# Fitting a helical minibinder to an XRE family transcriptional regulator

A glutamate projects from a helix of the target, an XRE family transcriptional regulator, between a patch of leucines and an acidic loop. A 73-residue minibinder is modelled against this site. Every structure and binding verdict here comes from computation, not from experiment.

Target sequence: MAKQMTFKDLYLREKEKPTPAQSFIEDIAELTKRSANTVRMWLQGKQTPDALAQSLIAEKFDIDVSTLFPEN

Starting binder: SEQKEKLLAEQPFLLRAFRRVLRDLVRNIQKVLNDPGMPGKKRKKTKRKIRENIRVLAGLKALYIESVKESLQ

Folding the sequences together gives this model.
Amino acid sequence: MAKQMTFKDLYLREKEKPTPAQSFIEDIAELTKRSANTVRMWLQGKQTPDALAQSLIAEKFDIDVSTLFPEN
Amino acid sequence: SEQKEKLLAEQPFLLRAFRRVLRDLVRNIQKVLNDPGMPGKKRKKTKRKIRENIRVLAGLKALYIESVKESLQ
Repeated sequence: MAKQMTFKDLYLREKEKPTPAQSFIEDIAELTKRSANTVRMWLQGKQTPDALAQSLIAEKFDIDVSTLFPEN
Repeated sequence: SEQKEKLLAEQPFLLRAFRRVLRDLVRNIQKVLNDPGMPGKKRKKTKRKIRENIRVLAGLKALYIESVKESLQ
């Protein structure tokens, strides 16, 4: 017998989905081959992505590196 | 396979990233060659960017080659 999805099961599945912010962090981590924690450090300003990572992010969003990372 | 599909999508993306950095490299070289009045500080910074662009191009080439090798296995 196939397992049945209750209304509560549907809610719990939706609740477990990552938020848009978490999805962004995970996408950038996968793109740059870094951990999610590293991406969080970039967003906090505690670290800056290296030039290769910056170039990958720039291409993903079609935005110039100098615009995305103005303090380089 | 799902892995092969990701690798095949990755390859054109890496080529676009390469073209973007190559464009930046050409622009930076032209700034130095075409502006005889460029202040020394700005010239040194632009030359540093040229070196960085070259290093990034090498990194993108390596990523592309690795992606191709994996897709051929």

That glutamate is target E59, and binder F13, R16, A17 and R20 surround it from helix 1. Binder R20 and R23 pair with the acidic loop, while helix 2 lies against target A51 and L52. Each round makes substitutions in the parent, the best binder so far.

## Round 1

What does E70->K in helix 2 do?

Prediction: It is predicted to improve binding and is kept. Neither side chain holds a target contact, but elsewhere binder E10 gains a salt bridge to target K33. The benefit of this charge reversal appears indirect.

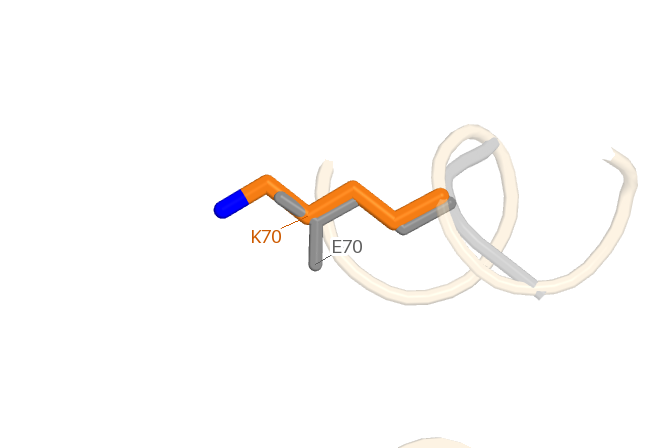
E70->K, with no target residue close enough to draw; close-ups show old side chains in gray, new ones in orange and target residues in blue. The close-ups each come from a single predicted structure, whose polar contacts are dashed; some don't hold up in repeat predictions, and the text doesn't count them.

## Round 2

How do V56->A and L63->M in helix 2 fare?

Prediction: The pair scores above the parent and is carried forward. Binder A56 keeps target A51 but releases L52. Where binder L63 met only target L52, M63 also reaches K33 and L56. Binder L60 gains target L56, although binder R20 and E52 lose some packing. Trimming one side chain and lengthening another may seat the helix better on the leucine patch.

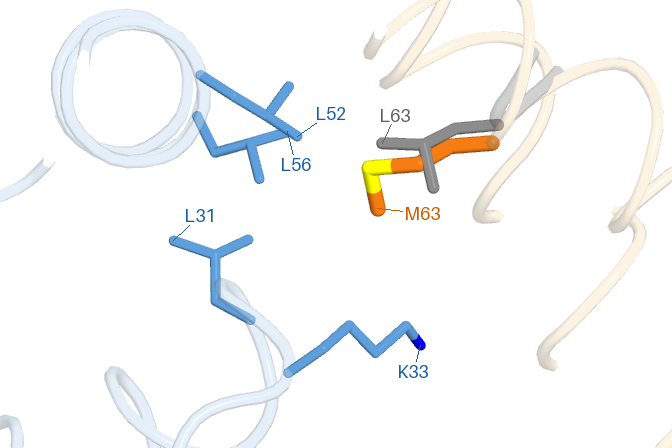
L63->M with target L31, K33, L52 and L56.

## Round 3

What follows from E10->K and A17->L in helix 1?

Prediction: The variant comes out far behind, with no reliable placement on the target. Lysine could repel target K33, the former partner of binder E10, and leucine could crowd the spot where alanine meets target E59. Either may be responsible.

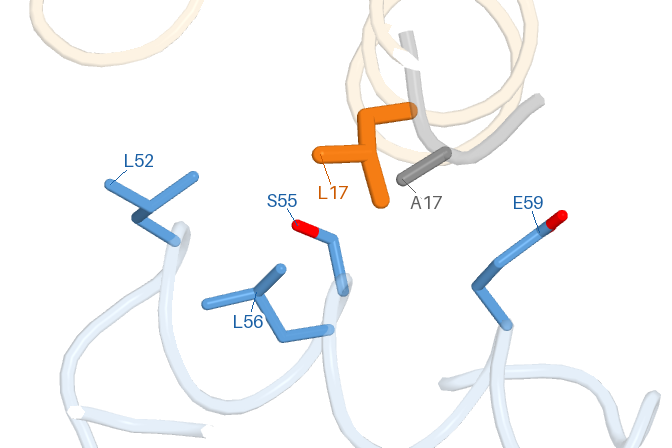
A17->L with target L52, S55, L56 and E59.

## Round 4

What if R16->Y accompanies L60->Q?

Prediction: Predicted affinity is much lower, and the complex is too uncertain to interpret. In the parent, binder R16 forms a salt bridge with target E59, and binder L60 rests on target L52 and L56. Losing a charge and making a hydrophobic contact polar could both hurt.

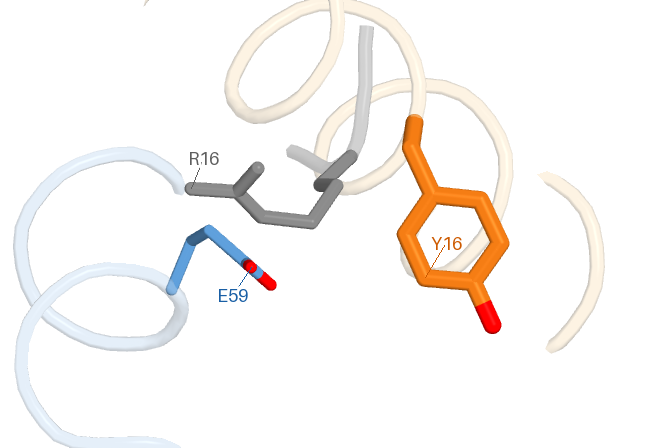
R16->Y, overlaid on the parent's pose, with target E59.

## Round 5

How do R48->Q and M63->F change helix 2?

Prediction: They score below the parent. Binder position 48 loses a faint contact with target N72. F63 meets target K33, L52 and L56 just as methionine does, so the contacts explain little; the rigid ring may fit less comfortably.

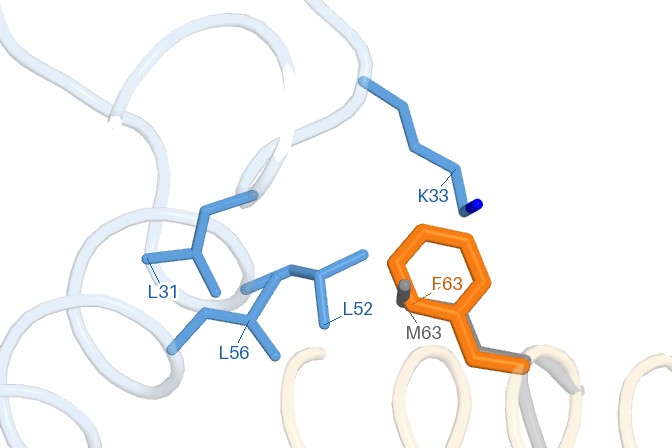
M63->F with target L31, K33, L52 and L56.

## Round 6

What happens with R16->Y and E52->A?

Prediction: They are predicted to impair binding severely. Binder Y16 still lies against target E59 but cannot form arginine's salt bridge. Binder position 52 only grazes target A51 either way, making the lost charge pair the likelier cause, though it is not isolated.

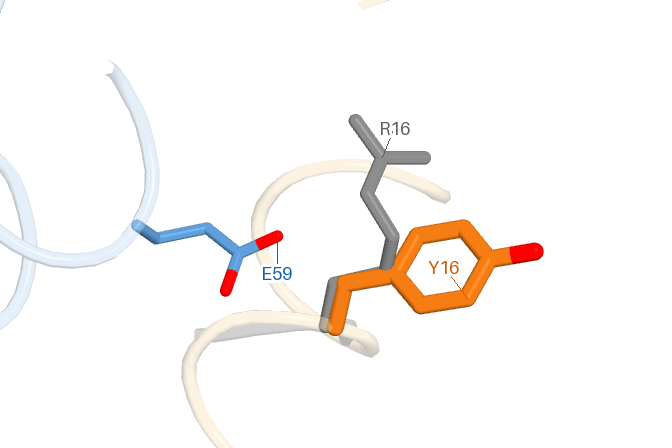
R16->Y with target E59.

## Round 7

Where do E52->Q and G59->Y in helix 2 leave the design?

Prediction: It scores far below the parent. Binder Q52 still skims target A51. Tyrosine presses on target L52, which glycine hardly reached, and binder A56 joins it. However, binder L60 and M63 lose target L56, and M63 also loses K33, suggesting that the ring levers the helix aside.

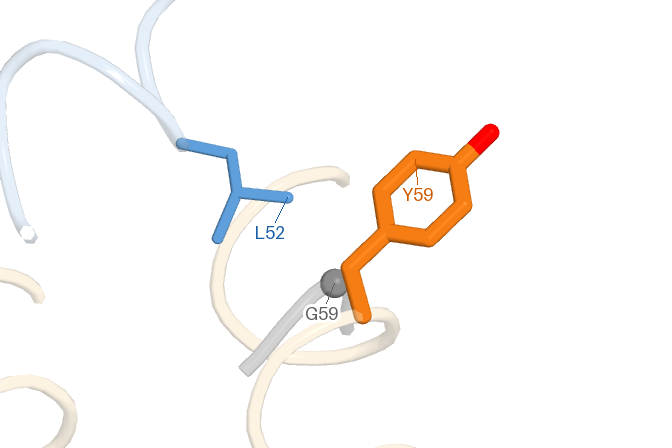
G59->Y with target L52.

## Round 8

What comes of R27->A in helix 1 and E52->M in helix 2?

Prediction: The variant comes out ahead and becomes the parent. Binder position 27 has no lasting target contact before or after. M52 packs against target A51 and N72, where glutamate only brushed A51. A flexible, uncharged side chain plausibly suits this edge, but either substitution could contribute.

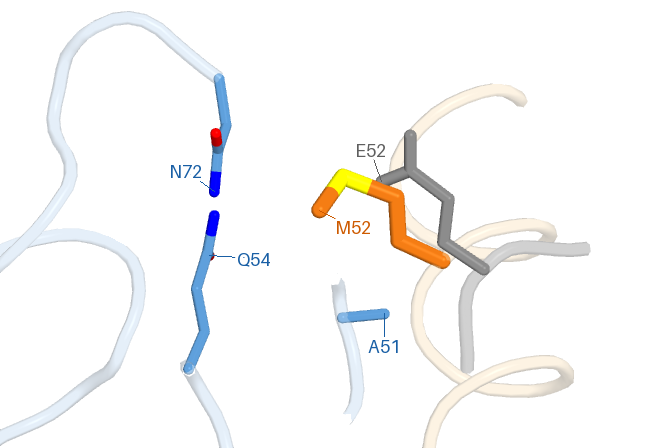
E52->M with target A51, Q54 and N72.

## Round 9

How does the binder respond to F13->L and M52->K?

Prediction: Its predicted affinity is far lower. Binder F13 spans target L31, L56, E59 and K60, whereas the smaller leucine retains only L31. Binder K52 keeps target A51 and trades N72 for a hydrogen bond to Q54, which apparently cannot offset the lost packing.

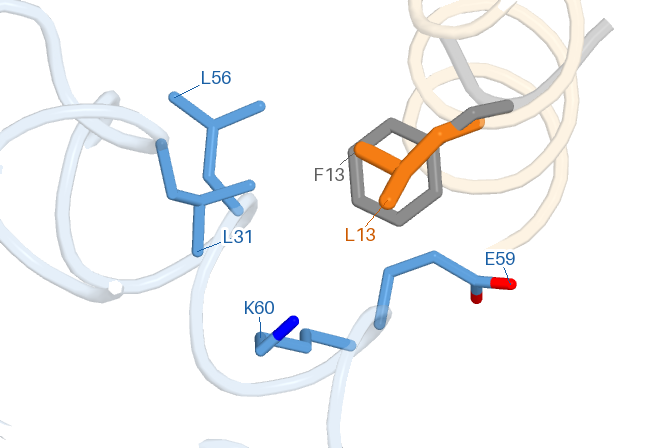
F13->L with target L31, L56, E59 and K60.

## Round 10

What about A17->Y with M52->D?

Prediction: The pair falls far behind, leaving no dependable bound arrangement. Tyrosine may be too large for alanine's place against target E59, while aspartate puts a short, charged group where methionine covered target A51 and N72.

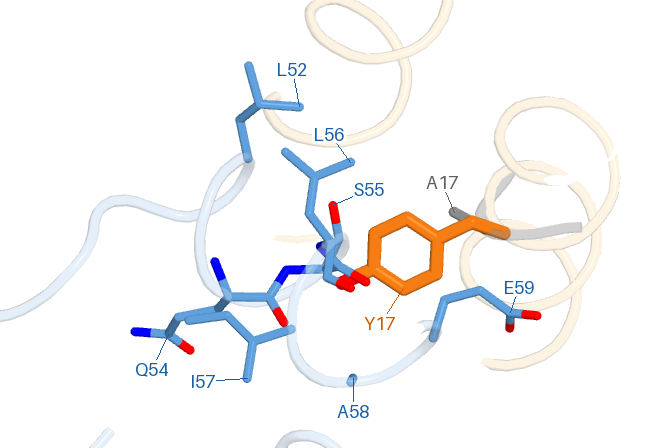
A17->Y, overlaid on the parent's pose, with target residues including S55, L56 and E59.

## Round 11

What do V21->L and R23->H in helix 1 bring?

Prediction: They score far below the parent. Binder L21 firms up a marginal contact with target S55, but binder M52 loses target A51 and N72, hinting at a shifted fit. Binder R23 has no stable target partner in this parent, and histidine finds none.

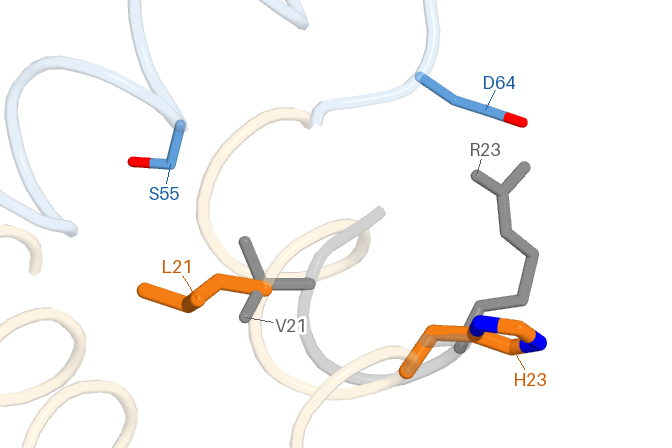
V21->L and R23->H with target S55 and D64.

## Round 12

What is the effect of E10->Y alone?

Prediction: It scores about level with the parent, which stays. The salt bridge to target K33 gives way to packing on that lysine and a hydrogen bond to the backbone of target L31, seemingly an even exchange.

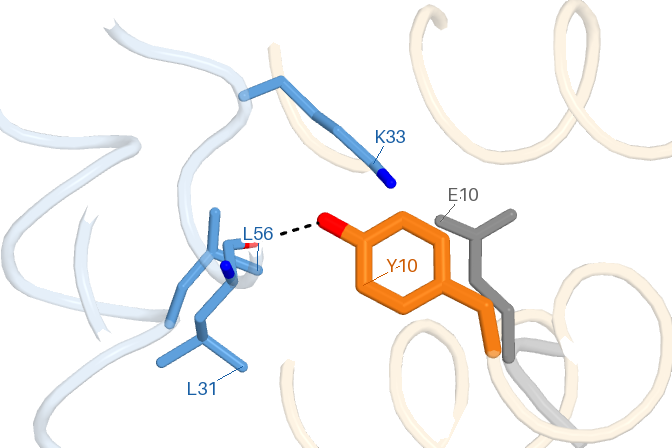
E10->Y with target L31, K33 and L56.

## Round 13

How does F13->L fare alongside R23->K?

Prediction: The pair is predicted to impair binding. Binder L13 again keeps target L31 and loses L56, E59 and K60, while position 23 remains without a steady partner. The repeated loss suggests that the broad aromatic ring matters.

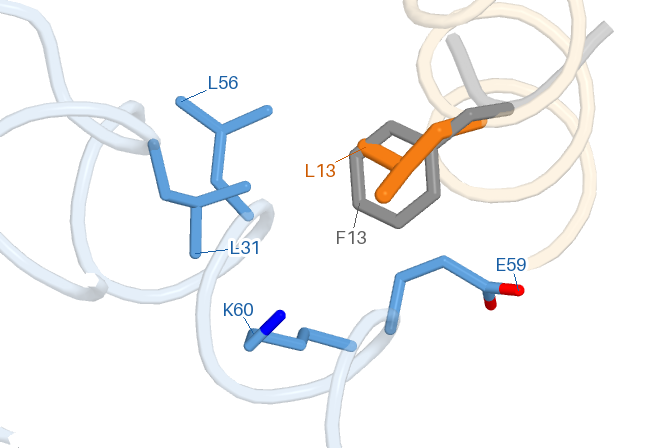
F13->L with target L31, L56, E59 and K60.

## Round 14

What does G59->V do by itself?

Prediction: Predicted affinity is much lower. Valine and binder A56 now lean on target L52, and binder R20 gains a hydrogen bond to the backbone of target I63. Yet binder E10 loses target K33, and binder M52 loses target A51 and N72. Glycine probably leaves room that the wider interface needs.

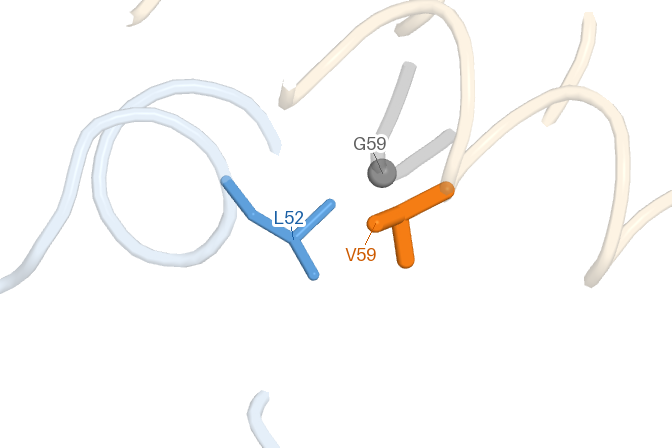
G59->V with target L52.

## Round 15

How does R20->F in helix 1 compare?

Prediction: It comes out far behind, without a trustworthy bound position. Arginine packs along target A58, E59 and D62 and forms salt bridges with E59, D62 and D64. A neutral ring cannot pair with these acids, which likely explains the drop.

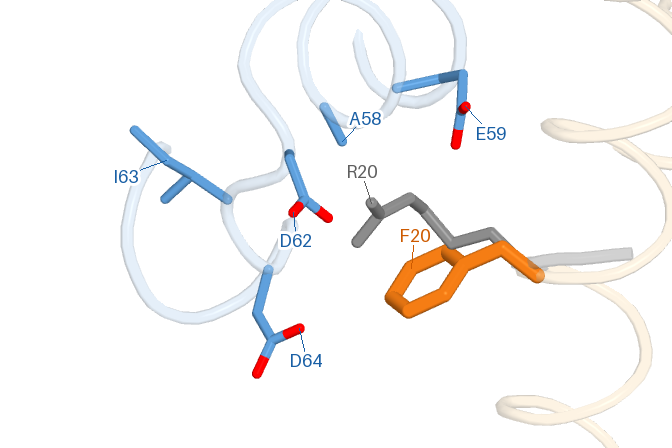
R20->F, overlaid on the parent's pose, with target A58, E59, D62, I63 and D64.

## Round 16

What changes with A17->V?

Prediction: Predicted affinity is essentially unchanged, and alanine stays. Valine adds target S55 and L56 to the E59 contact, but binder F13 and L60 both lose target L56. The extra bulk seems only to redistribute packing.

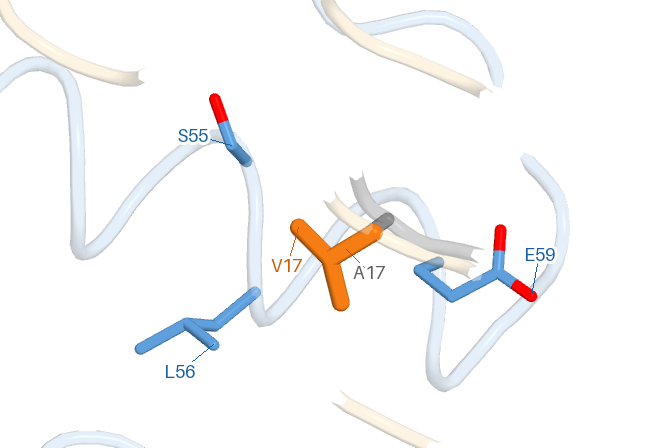
A17->V with target S55, L56 and E59.

## Round 17

What does K6->Y do early in helix 1?

Prediction: It roughly ties with the parent and is not kept. Lysine grazes target E30, and tyrosine grazes E30 and K33, consistent with a peripheral position.

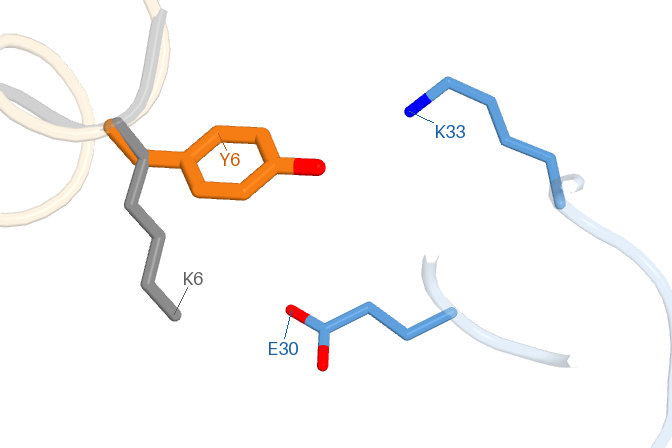
K6->Y with target E30 and K33.

## Round 18

How do F13->Y and L60->H perform together?

Prediction: They are predicted to impair binding greatly. Binder Y13 hydrogen-bonds to the backbone of target L56 but loses target K60. Binder H60 keeps target L52 and L56 and hydrogen-bonds to S55. These bonds may not repay the cost of burying polar groups among leucines.

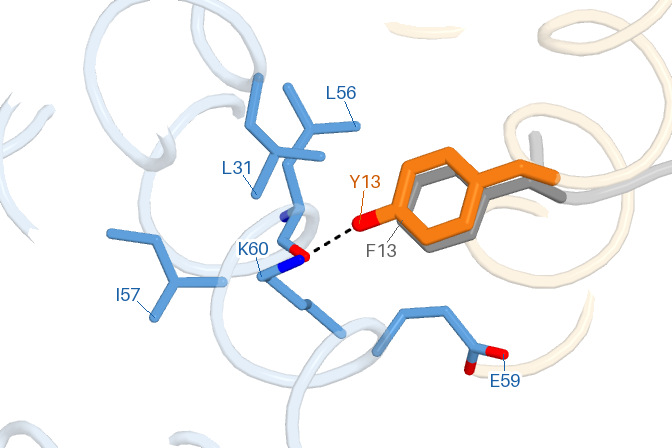
F13->Y with target L31, L56, I57, E59 and K60.

## Round 19

What results from R23->P in helix 1?

Prediction: It scores far below the parent. Neither residue steadily touches the target, so contacts do not explain this. Proline may distort the helix, and since the histidine and lysine variants also fell behind, arginine itself may help near the acidic loop.

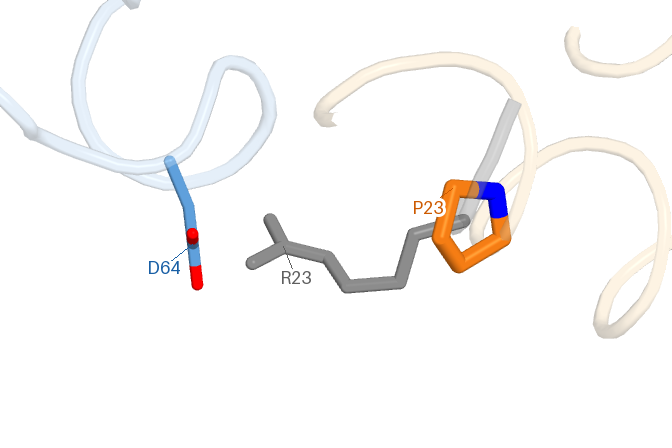
R23->P with target D64.

## What this target wants

The best design is the parent from round 8, carrying R27->A, E52->M, V56->A, L63->M and E70->K. It scores far above the start, with a confidently predicted interface.

Final binder: SEQKEKLLAEQPFLLRAFRRVLRDLVANIQKVLNDPGMPGKKRKKTKRKIRMNIRALAGLKAMYIESVKKSLQ

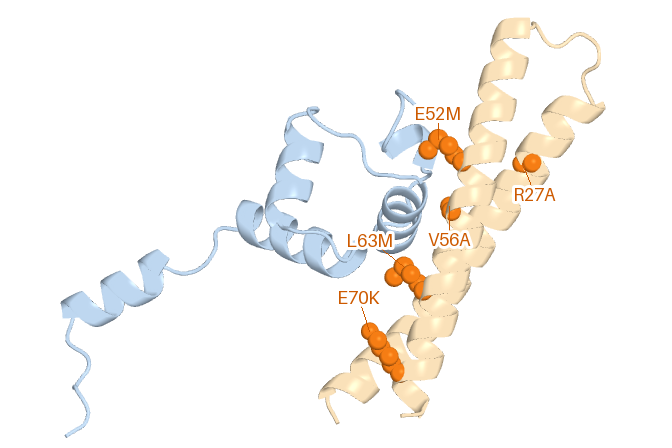
The final complex, with the target pale blue, the binder pale orange and side chains that differ from the start as orange spheres.

On binder helix 1, the predictions favor arginines at 16 and 20: both meet target E59, and R20 also reaches D62 and D64. They favor phenylalanine at 13 across target L31, L56, E59 and K60, and a small residue at 17. Position 10 accepts glutamate or tyrosine beside target K33.

On binder helix 2, they favor nonpolar packing: M52 and a small A56 against target A51, L60 and a flexible M63 over target L52 and L56, and glycine at 59. Many of these preferences rest on paired substitutions; those for binder R20 and G59 are isolated.

The predictions disfavor removing the arginine charges at 16 and 20, adding bulk at 59, placing large residues at 17, putting polar groups at 13 and 60, and introducing proline at 23. A new contact seems worthwhile only when the rest of the interface stays largely seated.